The starting design is a 75-residue helical minibinder that lays its first two helices against a largely helical patch of a MarR-family DNA-binding transcriptional regulator from Tepidiphilus. All structures and binding changes described here are computed predictions, not observations.

Target sequence: MNTTDHFGVLLHEVARSWRTELDRRLRHLGLSQSQWLVLIKLPEEGLTQTALARKVGIEGSTLVRLLDRLQANGWIERRDVPGDRRAKRVVPTAKAKTLQHEVAVIAQALREQLLAGIDPARVAIAAEVLSQLRQKLENLHD

Starting design: SEAYNYAKTMYEKILPIAEKAYKEGDYDQALRLYKYLLEQAKKAYKNAKEEEKESRKQDIEATKAKIRELEKKLQ

On the binder's first helix, Met10 rests against the target's Val105, Ile106 and Ala109, with binder residues Tyr6, Lys13, Ile14 and Ile17 extending the contact. The second helix contributes Gln29, Arg32, Leu33 and Tyr36. Each variant is built from and compared with the reference, the best design so far.

The first variant, Y6W/L33M/Y36L, replaces Tyr6, which hydrogen-bonds to target Arg25, and Leu33 and Tyr36, which touch target Glu102 and His28. Together the changes greatly weaken predicted binding. No reliable bound arrangement emerges, so contacts cannot show which is responsible.

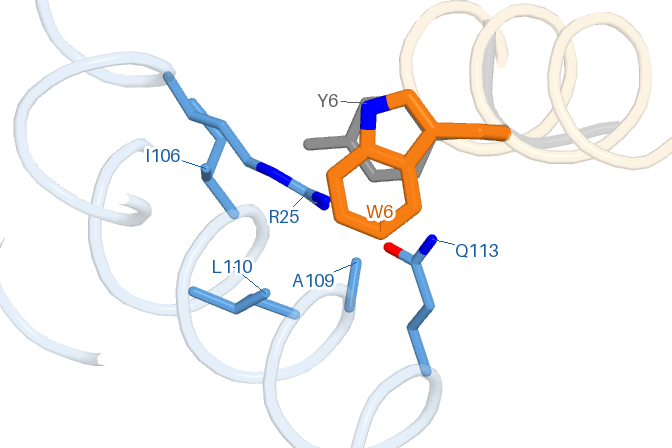
Y6W overlaid on the reference pose near target Arg25 and Gln113, with the old side chain gray, the new one orange and target residues blue. The close-ups each come from a single predicted structure, whose polar contacts are dashed; the text counts only contacts that most of the models share.

R32K alters the arginine that forms a salt bridge with target Glu102. This variant is predicted to fall far short of the reference, and its placement is uncertain. Lysine keeps the charge, so arginine's reach and forked tip may matter in this setting.

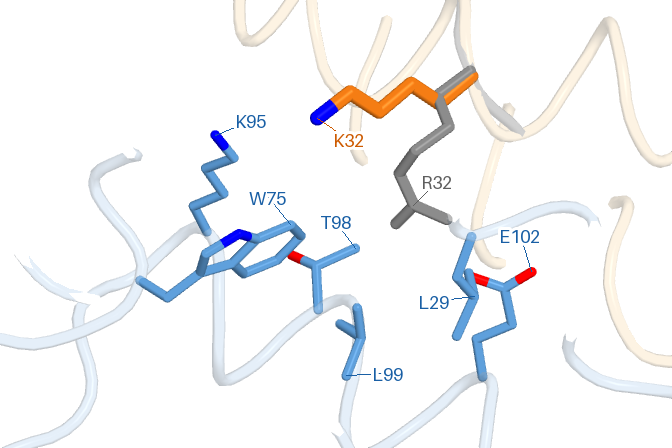
R32K overlaid on the reference pose near target Leu29 and Glu102.

Y6K/R32I/E39N changes the partners of target Arg25 and Glu102, plus Glu39, which has no lasting contact. The combination strongly disfavors modelled binding, leaving no clear pose. Losing the salt bridge is one possible cause.

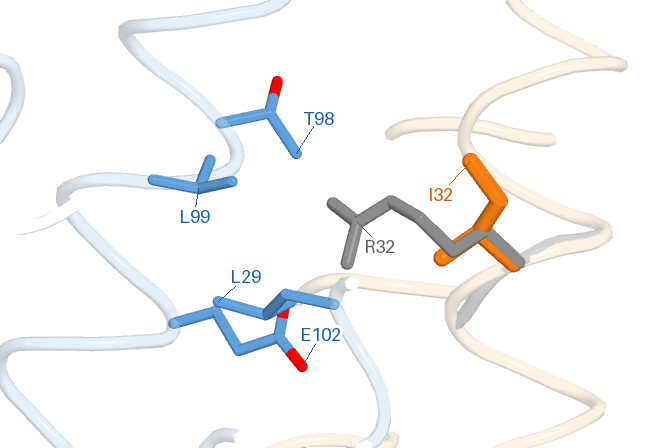
R32I overlaid on the reference pose near target Leu99 and Glu102.

E2Q/I17Q replaces Glu2, which grazes target Gln113, and Ile17, which leans on target His101. The target is expected to be bound far less well. The binder finds no settled position, perhaps because polar glutamine substitutes poorly for a hydrophobic contact.

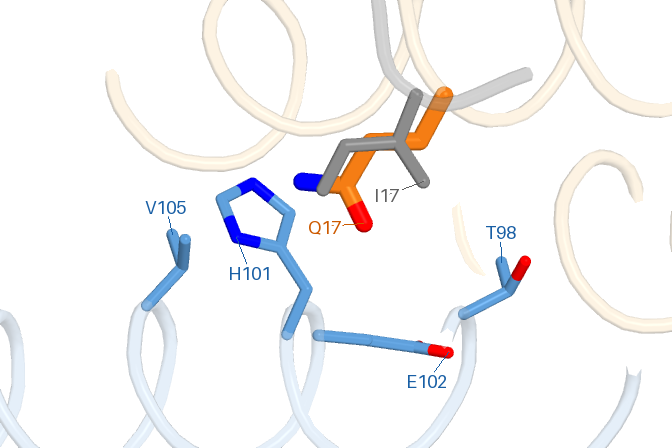
I17Q beside target His101, Glu102 and Val105.

Y6R/L33I/Y36I returns to the residues touching target Arg25, Glu102 and His28. It sharply weakens predicted binding. With no dependable model of the complex, the three effects cannot be separated.

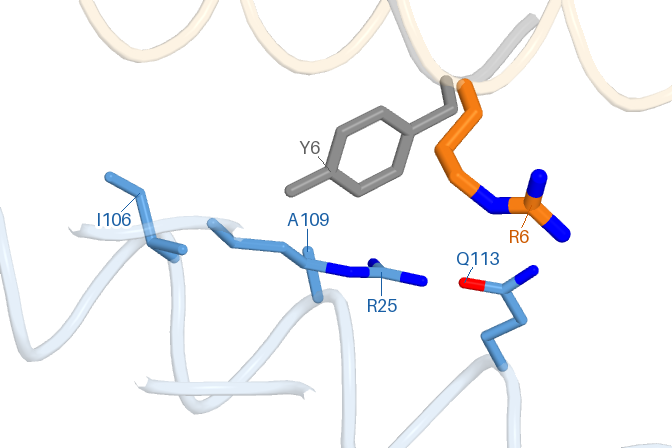
Y6R overlaid on the reference pose near target Arg25 and Ala109.

Y6L alone replaces the tyrosine hydrogen-bonded to target Arg25. Its computed binding parallels that of the reference, and the change is not kept. Leucine only brushes target Arg25 and Gln113, which suggests that the hydrogen bond is dispensable.

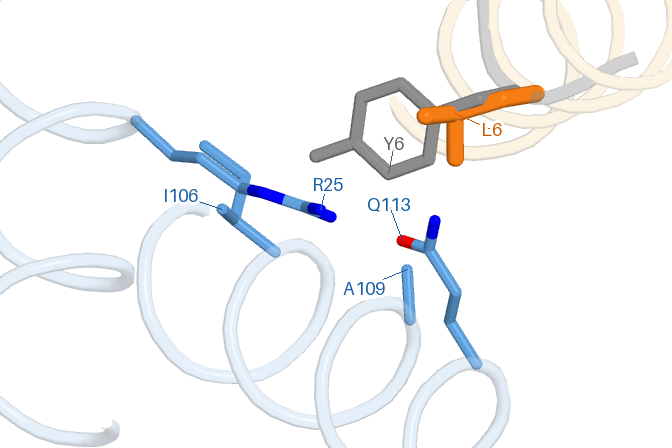
Y6L beside target Arg25 and Gln113.

K13L/I14E changes two residues lying against target Val105, with Ile14 also meeting target Glu102. The pair strongly disfavors predicted binding and yields no trustworthy pose. A likely liability is the new negative charge between a hydrophobic side chain and another acid.

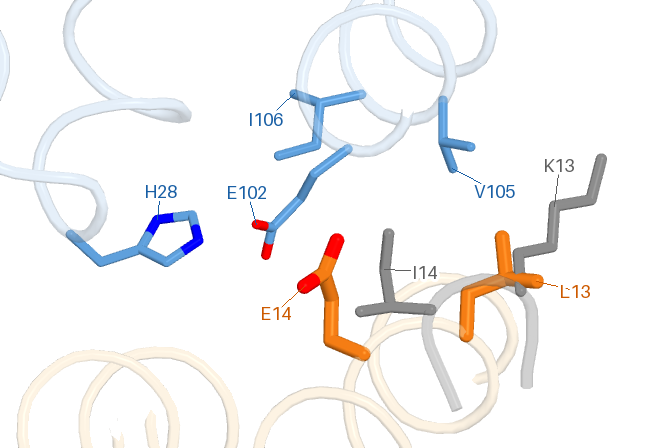
K13L and I14E beside target Glu102 and Val105.

K13S/Y36F shortens a contact with target Val105 and removes the hydroxyl from the ring against target His28. The target is expected to be bound less well than by the reference. Phe36 keeps the histidine contact while Ser13 hardly reaches the valine, pointing tentatively to lost packing at position 13.

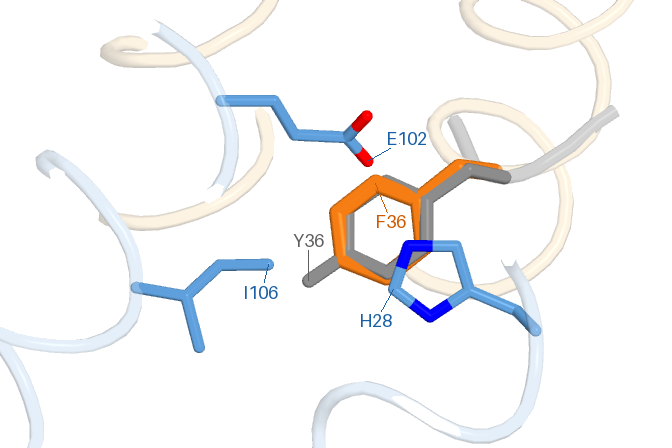
Y36F beside target His28 and Ile106.

E2R reverses the charge of the residue skimming target Gln113. It leaves predicted binding about as it is and is not retained. Arg2 makes no consistent contact, so this position is probably peripheral.

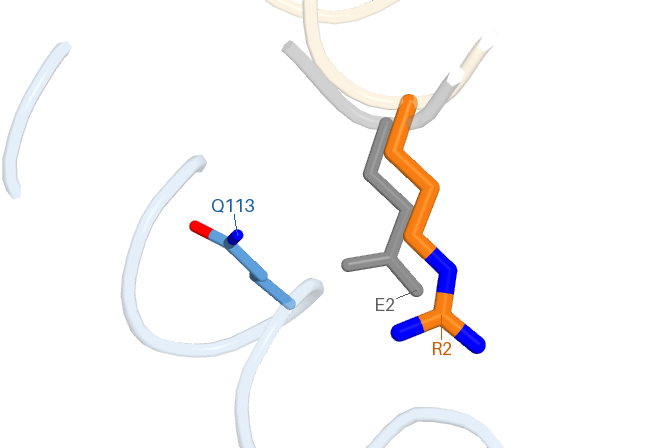
E2R with target Gln113.

Y6M/E39R changes the partner of target Arg25 and the noncontacting Glu39. In the prediction it badly underperforms the reference, with no well-defined pose. Since leucine is tolerated at position 6, suspicion falls on the charge reversal, although methionine is not cleared.

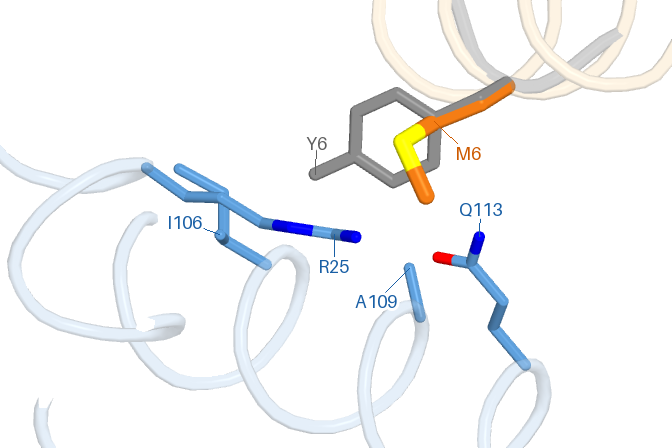
Y6M overlaid on the reference pose near target Arg25 and Ile106.

I14T/Y36H puts smaller, more polar residues where Ile14 meets target Glu102 and Val105 and Tyr36 meets target His28. This heavily disfavors computed binding. The binder cannot be placed reliably, plausibly because both sites lose nonpolar surface.

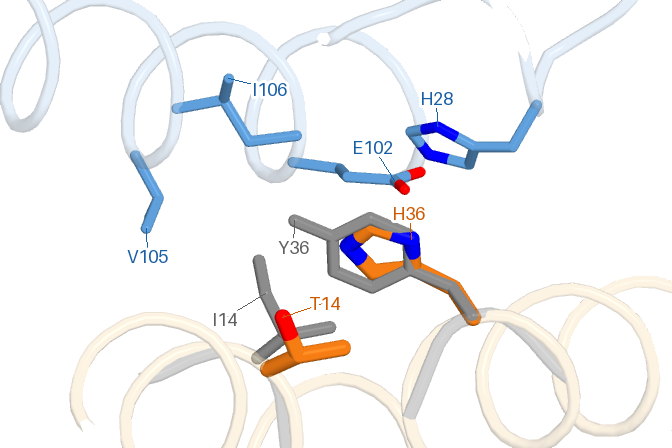
I14T and Y36H overlaid on the reference pose near target His28 and Val105.

Q29Y replaces a second-helix glutamine that touches target Lys95. Following this change, the target is predicted to be bound better, and the variant becomes the reference. Tyr29 nestles among target Leu29, Trp75, Lys95, Thr98 and Leu99 and hydrogen-bonds to target Glu102. Tyrosine probably suits this site because its ring covers nonpolar surface while its hydroxyl satisfies the neighbouring acid.

The wider interface shifts too. Binder Tyr6, Ile17 and Asp26 gain contacts with target Gln113, Glu102 and Lys95, respectively. Meanwhile Tyr6 stops packing against target Arg25, Ile14 leaves target Glu102, and Arg32 loses its salt bridge.

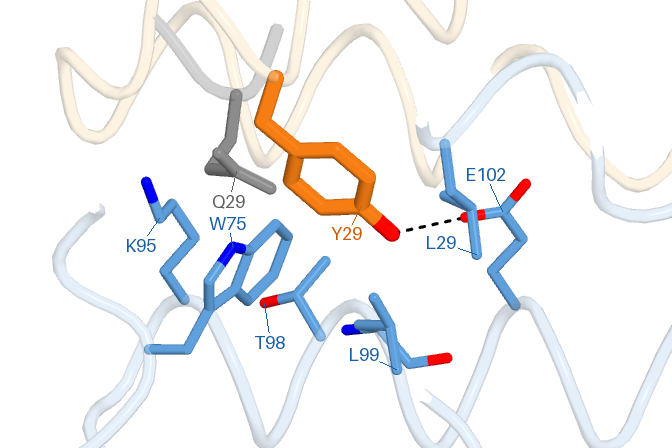
Q29Y among target Leu29, Trp75, Lys95, Leu99 and Glu102.

R32K/K42E/K72A changes Arg32, which now touches target His28 and Leu29 and hydrogen-bonds to the His28 backbone, along with two lysines lacking stable contacts. It strengthens predicted binding, and all three changes carry forward. Lys32 lies against target Leu29 and hydrogen-bonds to its backbone. R32K, so costly earlier, may be acceptable now that Tyr29 engages target Glu102 and there is no salt bridge to lose. The gain cannot be assigned to any one change.

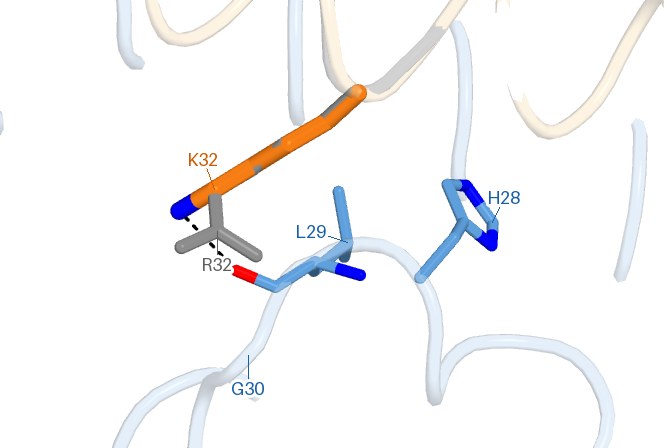
R32K beside target His28, Leu29 and Gly30.

L33P/Y36W replaces Leu33, against target Glu102, and Tyr36, against target His28 and Ile106. Its modelled binding falls far below the reference, without a credible pose. Proline probably disrupts the second helix, and the bulkier tryptophan may also fit poorly.

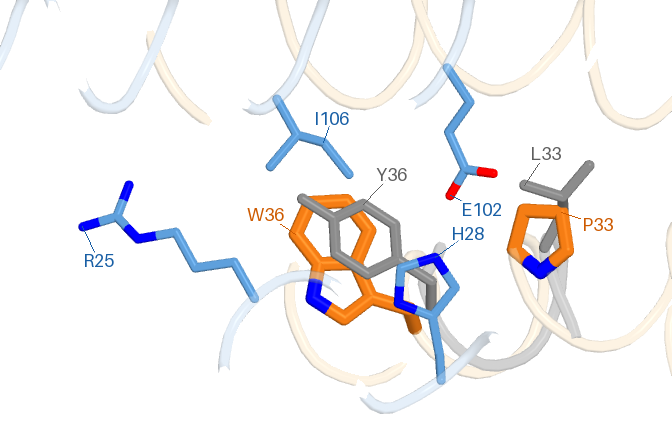
L33P and Y36W overlaid on the reference pose near target His28 and Glu102.

E24D/K43E shortens Glu24, which lightly touches target Ala94 and Thr98, and reverses the charge of Lys43, which has no regular partner. The pair favors predicted binding and joins the reference. Asp24 only grazes target Thr98, Glu43 stays unengaged, and binder Lys20 loses its contact with that threonine. These contacts do not explain the gain.

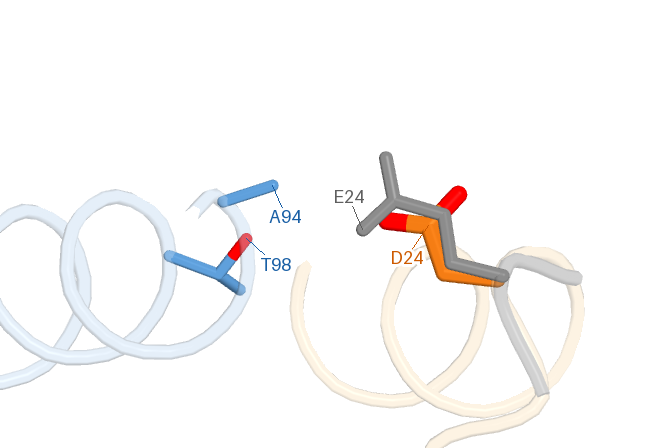
E24D beside target Ala94 and Thr98.

I17T/K32R/E39I changes Ile17, against target His101 and Glu102; Lys32, against target Leu29; and Glu39, which by now forms a salt bridge with target Arg27. The target is expected to be bound much worse, and no convincing complex forms. Reduced packing at position 17 and removal of the acid are both plausible causes.

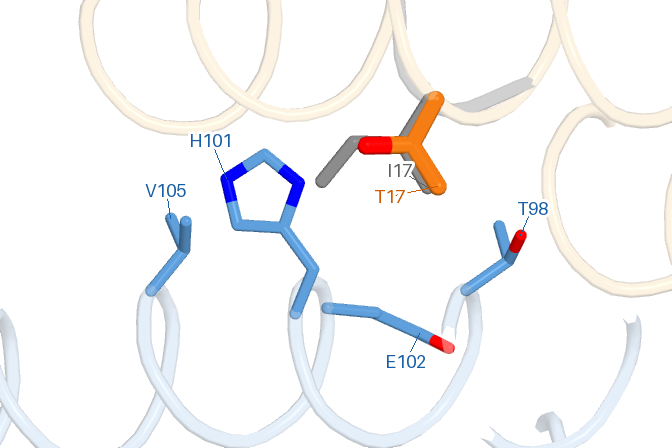
I17T overlaid on the reference pose near target His101 and Glu102.

I17A alone trims the side chain resting on target His101 and Glu102. It greatly weakens predicted binding. Ala17 just reaches target Thr98, and although Ile14 regains target Glu102, Tyr29 loses target Leu29. Isoleucine's bulk seems to help seat the binder, consistent with the losses in variants carrying glutamine or threonine here.

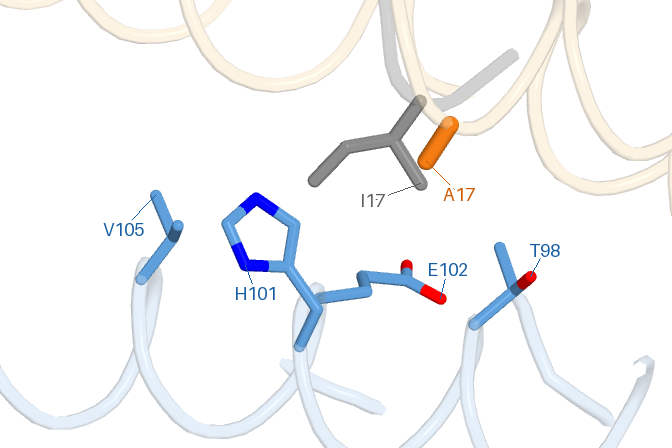
I17A beside target Thr98, His101 and Glu102.

The best design overall carries E24D/Q29Y/R32K/K42E/K43E/K72A. It is predicted to bind far better than the start, through a confidently modelled interface.

Final design: SEAYNYAKTMYEKILPIAEKAYKDGDYDYALKLYKYLLEQAEEAYKNAKEEEKESRKQDIEATKAKIRELEAKLQ

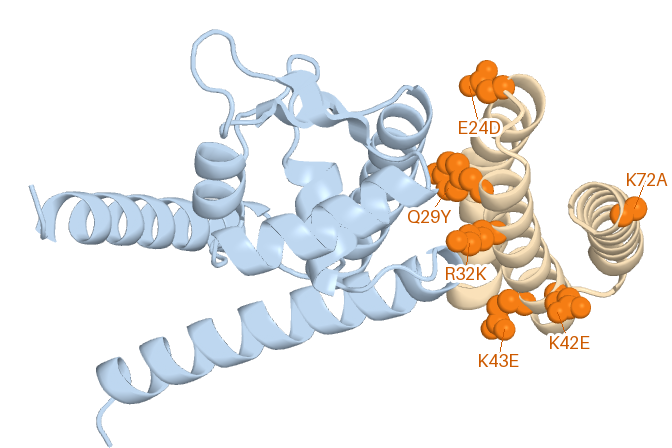
The final complex, with the target pale blue, the binder pale orange and side chains that differ from the start as orange spheres.

Against this target, the predictions favor a hydrophobic ridge on the binder's first helix, with Met10, Ile14 and a full-sized Ile17 covering the target helix from His101 to Ala109, probably helped by the long side chain of Lys13. Met10 is never varied, so its case rests on contacts alone. On the second helix they favor tyrosine at position 29, the one gain traced to a single change, lodged by target Leu29, Trp75 and Leu99 and bonded to target Glu102. Supporting it are Leu33, an aromatic ring at 36 against target His28, and an acid at 39 facing target Arg27. Position 32 depends on context: arginine is preferred in the starting design, while lysine serves alongside Tyr29.

Binder position 2 tolerates arginine, and position 6 tolerates leucine. The predictions argue against shrinking Ile17 and, less conclusively because the changes come in groups, against polar residues at 14 or 17, a short side chain at 13, proline in the second helix, and loss of the negative charge at 39.